# A nanobody on the helices of a flavodoxin-like domain

Let's begin with the surface the nanobody covered: two neighbouring helices and a short loop, where leucines and alanines lay among charged side chains. The target was a bacterial flavodoxin-like domain-containing protein. Every structure and outcome here was computed, and none came from an experiment.

The target sequence: MKALVVYSSQTGNTQKLAETVCEALPAGTQMCVVDDAPDPADYDLVALGFWLQAGKPDPKSSGYLERLKGHKKVFLFATHGARPGSDHANNAMACAQSLAEGAAVAGTFSCHGEVNPKVLEKVKAKPQPPVWLDDAADAVGHPKAADLDNLLTALKAVLK

The starting nanobody: QVQLVESGGGLVQAGDSLRVSCAGSGFFGRLAILGWFRQAPGKEREFVASIDLLGETNYADSVRGRFTISRDNAESMMYLQMNSLKPEDTAVYYCAAAKKKVENEEDLRNYDYWGQGTQVTVSS

A model of the two together, with the target as the first chain:
């Protein structure tokens, strides 16, 4: 199996997940940022990591997701300030699957990622702050070891 | 840096069970491959078992079915449960780890970190 790990990361949260996924995949698995990603058609599995902007995959990842349309096997993972399992997180993961129309998405995973304090200051100042702001305190210190263990459990299910 | 410390070795009788442990420091729990090797007096160090991040295991034929390797990534621990011990299992048991996935997990040259070893002696 030839696998590729692609990620977009602003604060290193998604990069930490991507590194963990890469180390669990077969020897020689390539990892790269979205901007440097090779043609997904050359790979049996593409694992894509992204962060959320305005309730959707970040813009770079959104573009790459469209390149995964119809791909034979995809694993999607993400970090966000919202709590795992929230409508915000679930809607963003559904959006990602929608952008990769027809791709065989074999699994998904998302978890808390600590929000940049400068971003928190800007978001708090908005007339209508986003709903995930209430969860941002719980995201401090994430991703943690337990998040990475849960990520590996999700990946193991994809590889069966 | 990762440091590995084995414990749990000792003297047992044939047919007994024994569990050896490896405590790791630093990023041990995220290392791609963890393994056990052993060296009997006058012999070459040989592969015993390995386990990857996903829990996939590999065993030497001489121990398959009797030994079980496991890892606890959160606690940075690896274990080897040794059942139905035989005198030929007498050896110094070494904990080892590799930073990256390797094609041959049985090749000791592919491991980056090593413990000091723990003695297991099985009397007949």

Numbering runs straight along each chain, without an antibody scheme. At the start, the binder's Arg30, in CDR1, lay against the target's Leu148. From CDR2, Leu53 and Leu54 shared the target's Ala24 and Leu152, while Lys101, in CDR3, rested on the target's loop. Each trial made substitutions in the template, meaning the best nanobody so far, and was compared with it.

## Valine in place of Leu54

The binder's Leu54 packed against the target's Ala24 and Leu152, and its backbone hydrogen-bonded to Lys156. With valine there, the nanobody was predicted to bind far more weakly, and no reliable pose emerged. Valine is shorter and branches next to the backbone, so it probably could not fill the same space.

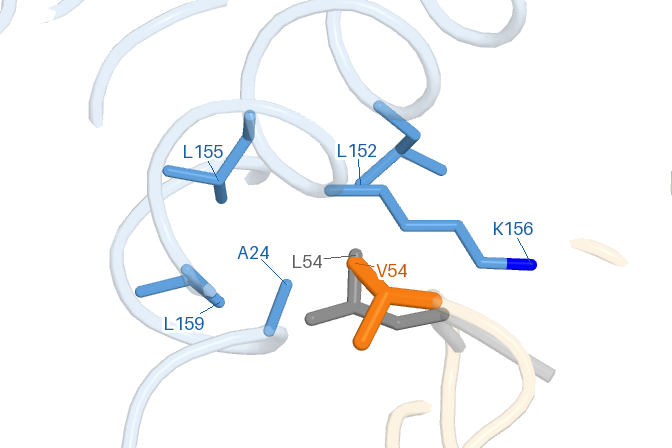
Valine (orange) in place of Leu54 (gray), near the target's Ala24, Leu152 and Lys156 (blue). Throughout, dashed lines are the polar contacts of just the one model drawn; the text follows the consensus of the predictions, so the two can differ.

## Tyrosine in place of Leu54, methionine in place of Lys99, arginine in place of Lys100

Here the same leucine changed along with two CDR3 lysines that only grazed the target's Glu23. The variant scored far below the template and could not be placed with confidence. An aromatic ring may have crowded the leucine's site, although the other substitutions could have contributed.

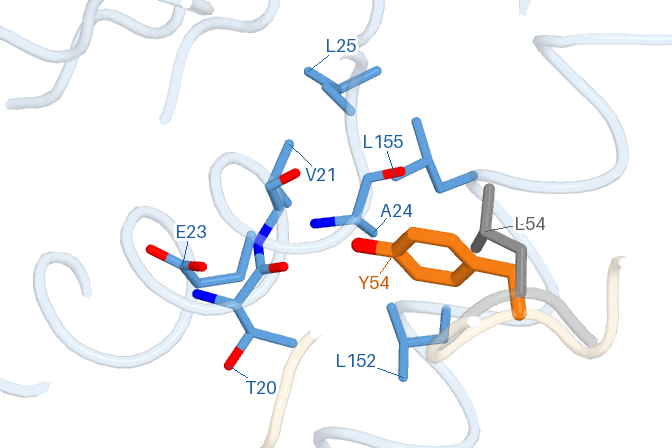
Tyrosine in place of Leu54, laid onto the template's pose, near the target's Ala24 and Leu152.

## Glutamate in place of Arg30, phenylalanine in place of Leu53, arginine in place of Lys99

Arg30 lay on the target's Leu148, Leu53 packed against Glu23, Ala24 and Leu152, and Lys99 brushed Glu23. These substitutions were predicted to impair binding severely, leaving the pose uncertain. Either a rigid ring at 53 or a negative charge near the target's acidic residues might explain it.

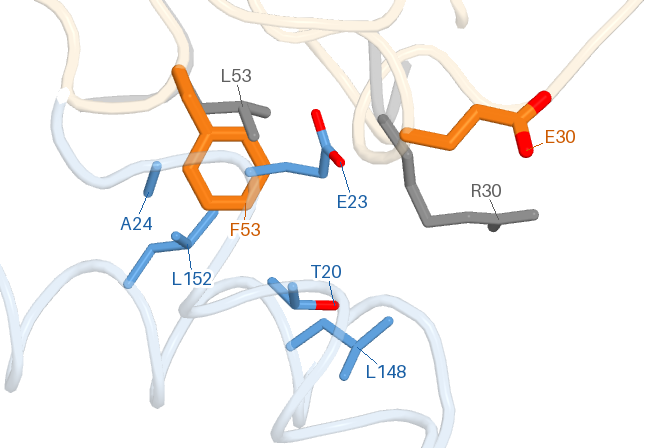
Phenylalanine in place of Leu53 and glutamate in place of Arg30, overlaid on the template's pose, by the target's Glu23, Leu148 and Leu152.

## Methionine in place of Arg30, arginine in place of Glu56, leucine in place of Val102

Beyond Arg30's contact with the target's Leu148, little was directly involved: Glu56 had no steady partner, and Val102 just reached the target's Ala27. Predicted binding was much weaker, with no dependable pose. The old contacts offered no clear explanation.

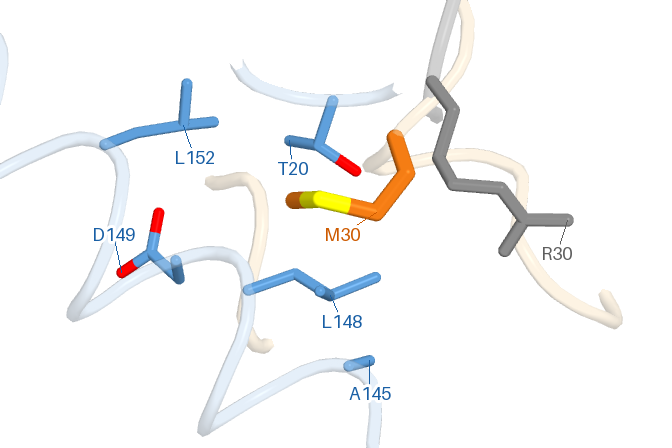
Methionine in place of Arg30, near the target's Thr20, Leu148 and Leu152.

## Isoleucine in place of Phe28

The binder's Phe28, in CDR1, made no lasting contact with the target. Isoleucine left predicted binding essentially unchanged and found no partner either. Presumably one hydrophobic residue served as well as the other away from the interface. The template kept its phenylalanine.

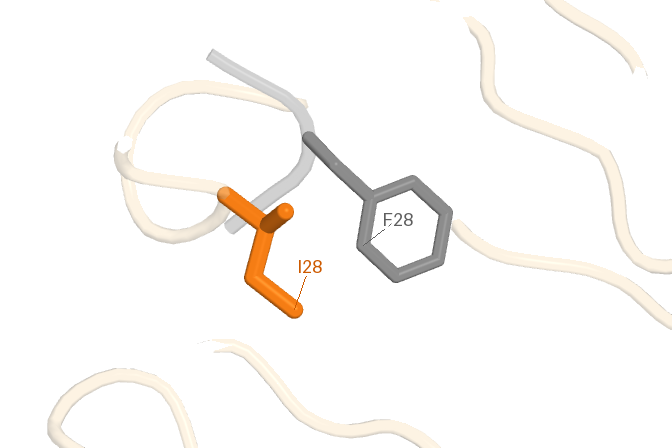
Isoleucine in place of Phe28, with no target residue close enough to be drawn.

## Glutamate in place of Ala32

Ala32, also in CDR1, lightly touched the target's Glu23. This variant fell far below the template and had no trustworthy pose. A larger, negative side chain beside a target glutamate probably brought both crowding and repulsion.

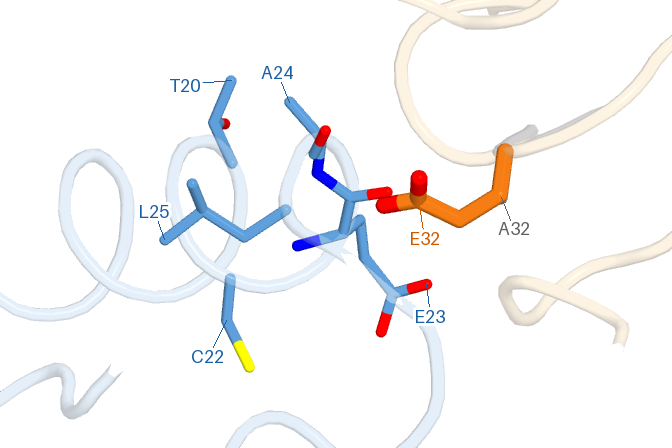
Glutamate in place of Ala32, laid onto the template's pose, near the target's Glu23.

## Methionine in place of Leu53

This trial changed only the leucine lying against the target's Glu23, Ala24 and Leu152. Methionine was predicted to impair binding, and the pose became uncertain. It is similarly hydrophobic but unbranched and more flexible, which suggests that leucine's shape mattered.

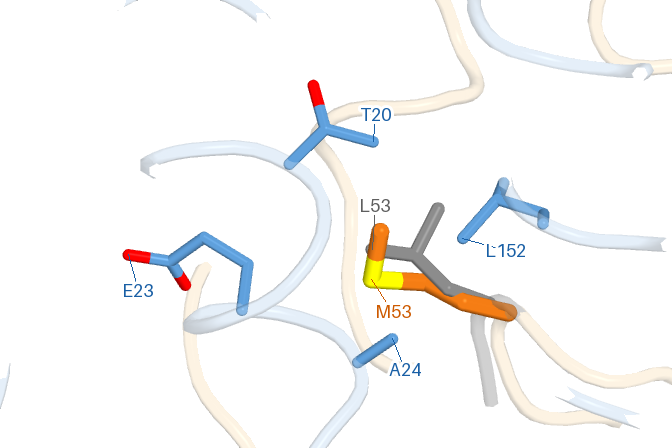
Methionine in place of Leu53, near the target's Glu23, Ala24 and Leu152.

## Asparagine in place of Lys100

The binder's Lys100 made only glancing contact with the target's Glu23. With asparagine, the design scored below the template and lacked a convincing pose. Opposite charges attract even without close packing, so the short, neutral amide may have given up a useful pull.

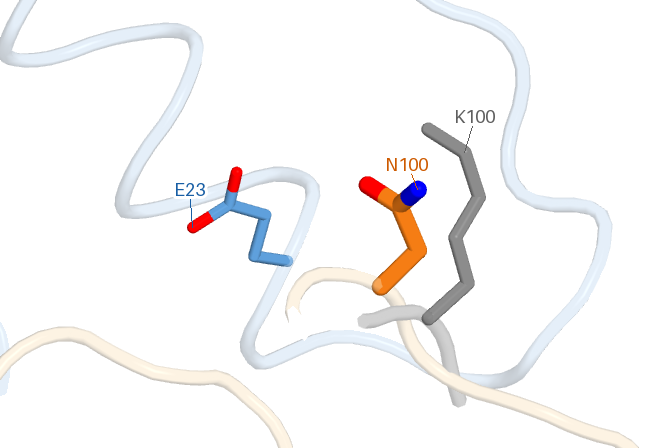
Asparagine in place of Lys100, with the target's Glu23.

## Valine in place of Leu53, isoleucine in place of Leu54, leucine in place of Lys101

Both leucines rested on the target's Ala24 and Leu152, and Lys101 lay along Pro26 and Ala27. The combination was predicted to bind much more weakly, without a settled pose. Valine and isoleucine both branch beside the backbone, echoing the first trial, though the lysine's loss could also have counted.

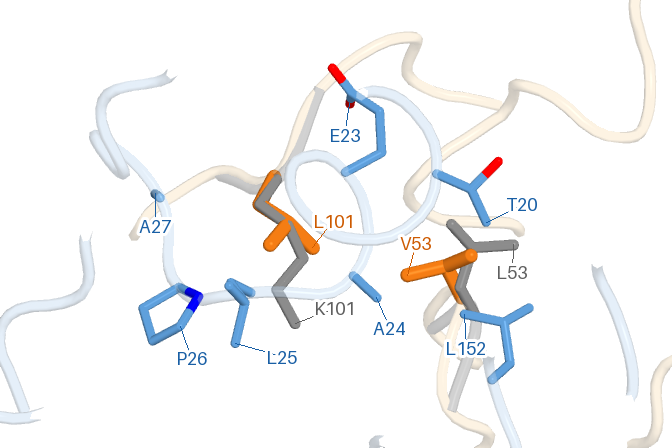
Leucine in place of Lys101 and valine in place of Leu53, overlaid on the template's pose, near the target's Ala24, Pro26 and Ala27.

## Glutamate in place of Ala32, methionine in place of Leu54, glycine in place of Lys100

Ala32 and Lys100 both skimmed the target's Glu23, while Leu54 sat against Ala24 and Leu152. The variant scored far below the template, and its placement was unclear. Glutamate at 32 had been costly alone, so we learned little about the other substitutions.

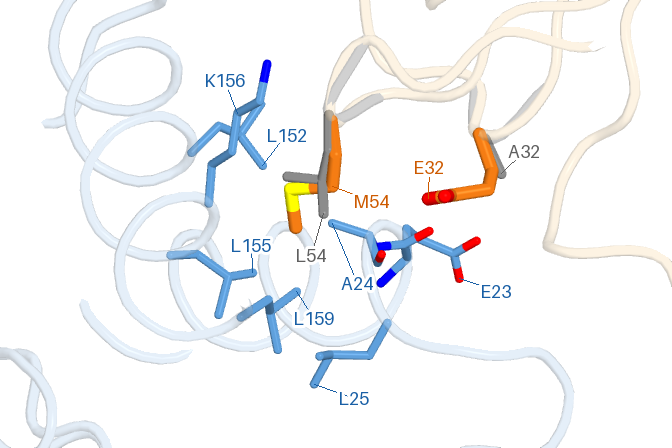
Methionine in place of Leu54 and glutamate in place of Ala32, laid onto the template's pose, near the target's Glu23, Ala24 and Leu152.

## Serine in place of Arg30, leucine in place of Ala32, threonine in place of Lys101

The old residues touched the target's Leu148, its Glu23, and its Pro26 and Ala27, respectively. Together the substitutions were predicted to impair binding sharply, and no firm pose resulted. Leucine may have been too bulky at 32, or threonine too short to lie along the target's loop.

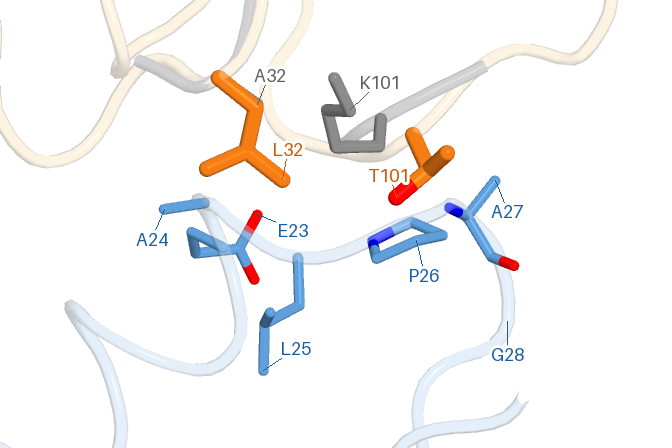
Threonine in place of Lys101 and leucine in place of Ala32, overlaid on the template's pose, near the target's Glu23, Pro26 and Ala27.

## Tyrosine in place of Leu53

We return to the binder's leucine on the target's Glu23, Ala24 and Leu152. Tyrosine put the design far below the template, with no credible pose. Methionine had cost less, suggesting that this site accommodated a flexible chain more easily than a broad, polar-tipped ring.

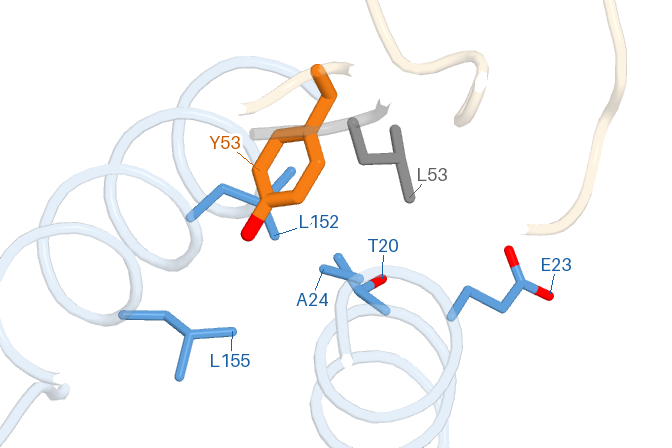
Tyrosine in place of Leu53, near the target's Glu23, Ala24 and Leu152.

## Glutamate in place of Phe27, tyrosine in place of Gly29, leucine in place of Glu103

Neither Phe27 nor Gly29, both in CDR1, touched the target consistently, and Glu103 in CDR3 only grazed the target's Ala27. This variant was predicted to bind more tightly and became the template, carrying all three substitutions forward.

Tyr29 packed against the target's Ala145 and Leu148 and hydrogen-bonded to Lys16. The binder's Arg30 also gained a salt bridge to the target's Glu19. Glu27 had no steady partner, and Leu103 still only brushed Ala27. The tyrosine was the likeliest contributor, adding a ring where there had been no side chain, but it was not tested alone.

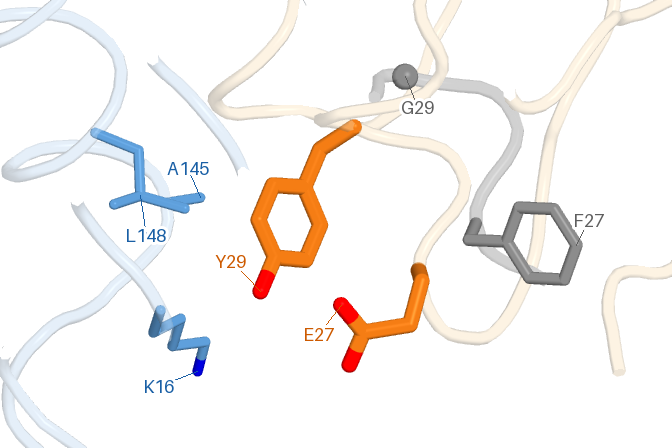
Tyrosine in place of Gly29 and glutamate in place of Phe27, with the target's Lys16, Ala145 and Leu148.

## Glycine in place of Arg30

In the new template, Arg30 paired with the target's Glu19 and packed against Leu148. Removing its side chain was predicted to improve binding, and this design became the template.

Gly30 made no steady contact, but its neighbour gained several. Tyr29 now packed against the target's Asp149 and hydrogen-bonded to both that residue and the backbone of Ala145, in place of its bond to Lys16. Glycine's small size or flexibility probably let the ring settle against the helix, outweighing the lost salt bridge. The earlier substitutions at 30 had come in combinations and without this tyrosine, so they had tested something different.

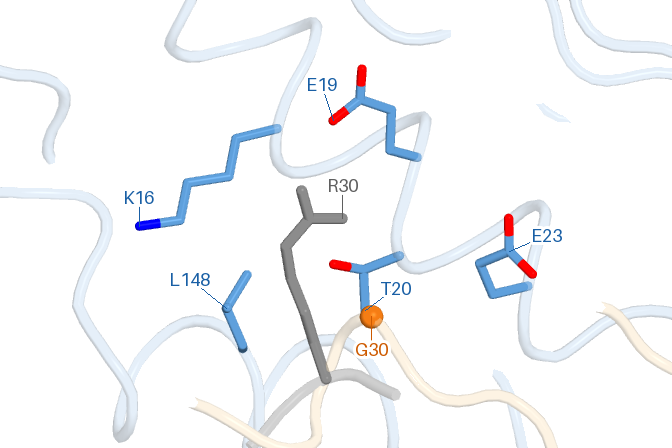
Glycine in place of Arg30, near the target's Lys16, Glu19 and Leu148.

## Arginine in place of Leu53

Leu53 still packed against the target's Glu23, Ala24 and Leu152. With arginine, predicted binding was far weaker and the pose unresolved. Although arginine might in principle pair with Glu23, its long, charged side chain probably suited the nonpolar Ala24 and Leu152 poorly.

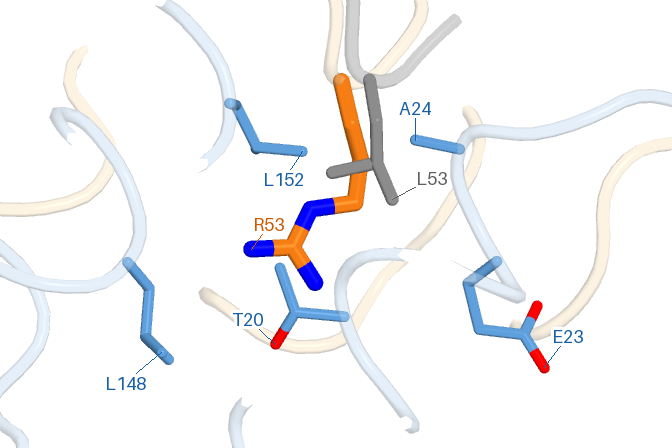
Arginine in place of Leu53, near the target's Glu23, Ala24 and Leu152.

## Leucine in place of Tyr29, glutamate in place of Leu54, proline in place of Val102

Tyr29 lay across the target's Ala145, Leu148, Asp149 and Leu152. Leu54 rested on Ala24 and Leu152, and Val102 grazed Ala27. The variant scored far below the template and gave no reliable pose. Leucine lacks tyrosine's hydroxyl, glutamate brings charge to a hydrophobic patch, and proline constrains the backbone; any of these could have been responsible.

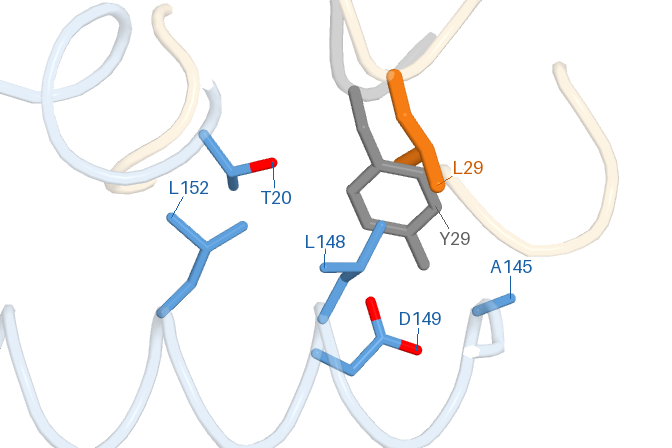
Leucine in place of Tyr29, laid onto the template's pose, near the target's Ala145, Leu148 and Asp149.

## Proline in place of Tyr29, valine in place of Lys100, threonine in place of Val102

Tyr29 hydrogen-bonded to the target's Ala145 and Asp149, Lys100 by now formed a salt bridge with Glu23, and Val102 lightly touched Ala27. The substitutions were predicted to impair binding greatly, leaving no clear pose. Proline and valine could not reproduce those polar interactions, a plausible cause, though the effects could not be separated.

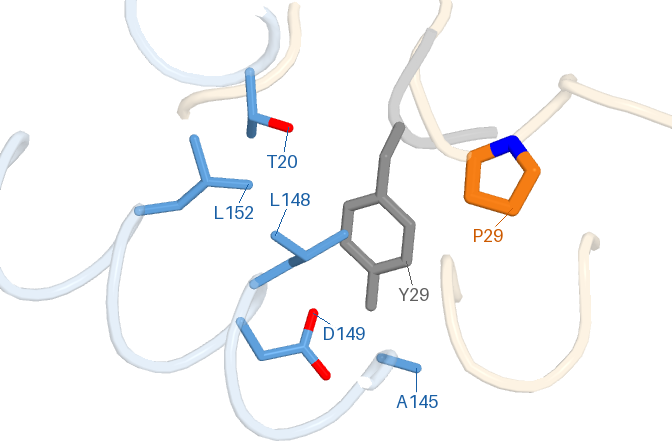
Proline in place of Tyr29, overlaid on the template's pose, near the target's Ala145, Leu148 and Asp149.

## The resulting nanobody

The best design overall carried glutamate in place of Phe27, tyrosine in place of Gly29, glycine in place of Arg30 and leucine in place of Glu103. It scored far above the starting nanobody, and its interface was predicted with moderate confidence.

Its sequence: QVQLVESGGGLVQAGDSLRVSCAGSGEFYGLAILGWFRQAPGKEREFVASIDLLGETNYADSVRGRFTISRDNAESMMYLQMNSLKPEDTAVYYCAAAKKKVLNEEDLRNYDYWGQGTQVTVSS

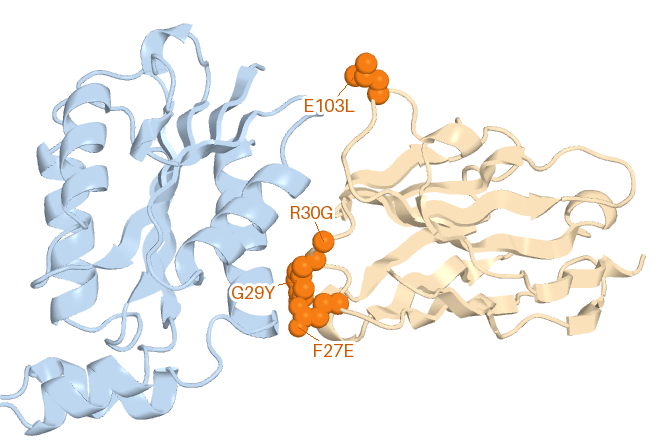
The final complex, with the target pale blue, the binder pale orange and the side chains that differ from the start as orange spheres.

## What this target wants from a binder

The predictions favored leucines at binder positions 53 and 54, covering the target's Ala24 and Leu152, with the backbone at 54 bonded to Lys156. They favored tyrosine at 29, with its ring against Ala145, Leu148, Asp149 and Leu152 and its hydroxyl available for hydrogen bonding. Beside that tyrosine, glycine was preferred to arginine at 30.

Around the target's Glu23, they favored a small alanine at binder position 32 and a positive lysine at 100. The binder's Lys101 packed along the target's Leu25, Pro26 and Ala27, and Leu103 against Ala27, although neither position was tested alone.

The clearest things to avoid, by these predictions, were valine at 54, glutamate at 32, asparagine at 100, and tyrosine, arginine or, less severely, methionine at 53. On this surface, side-chain shape appeared to matter as much as hydrophobicity, and a salt bridge could be worth giving up when a neighbouring residue then fitted better.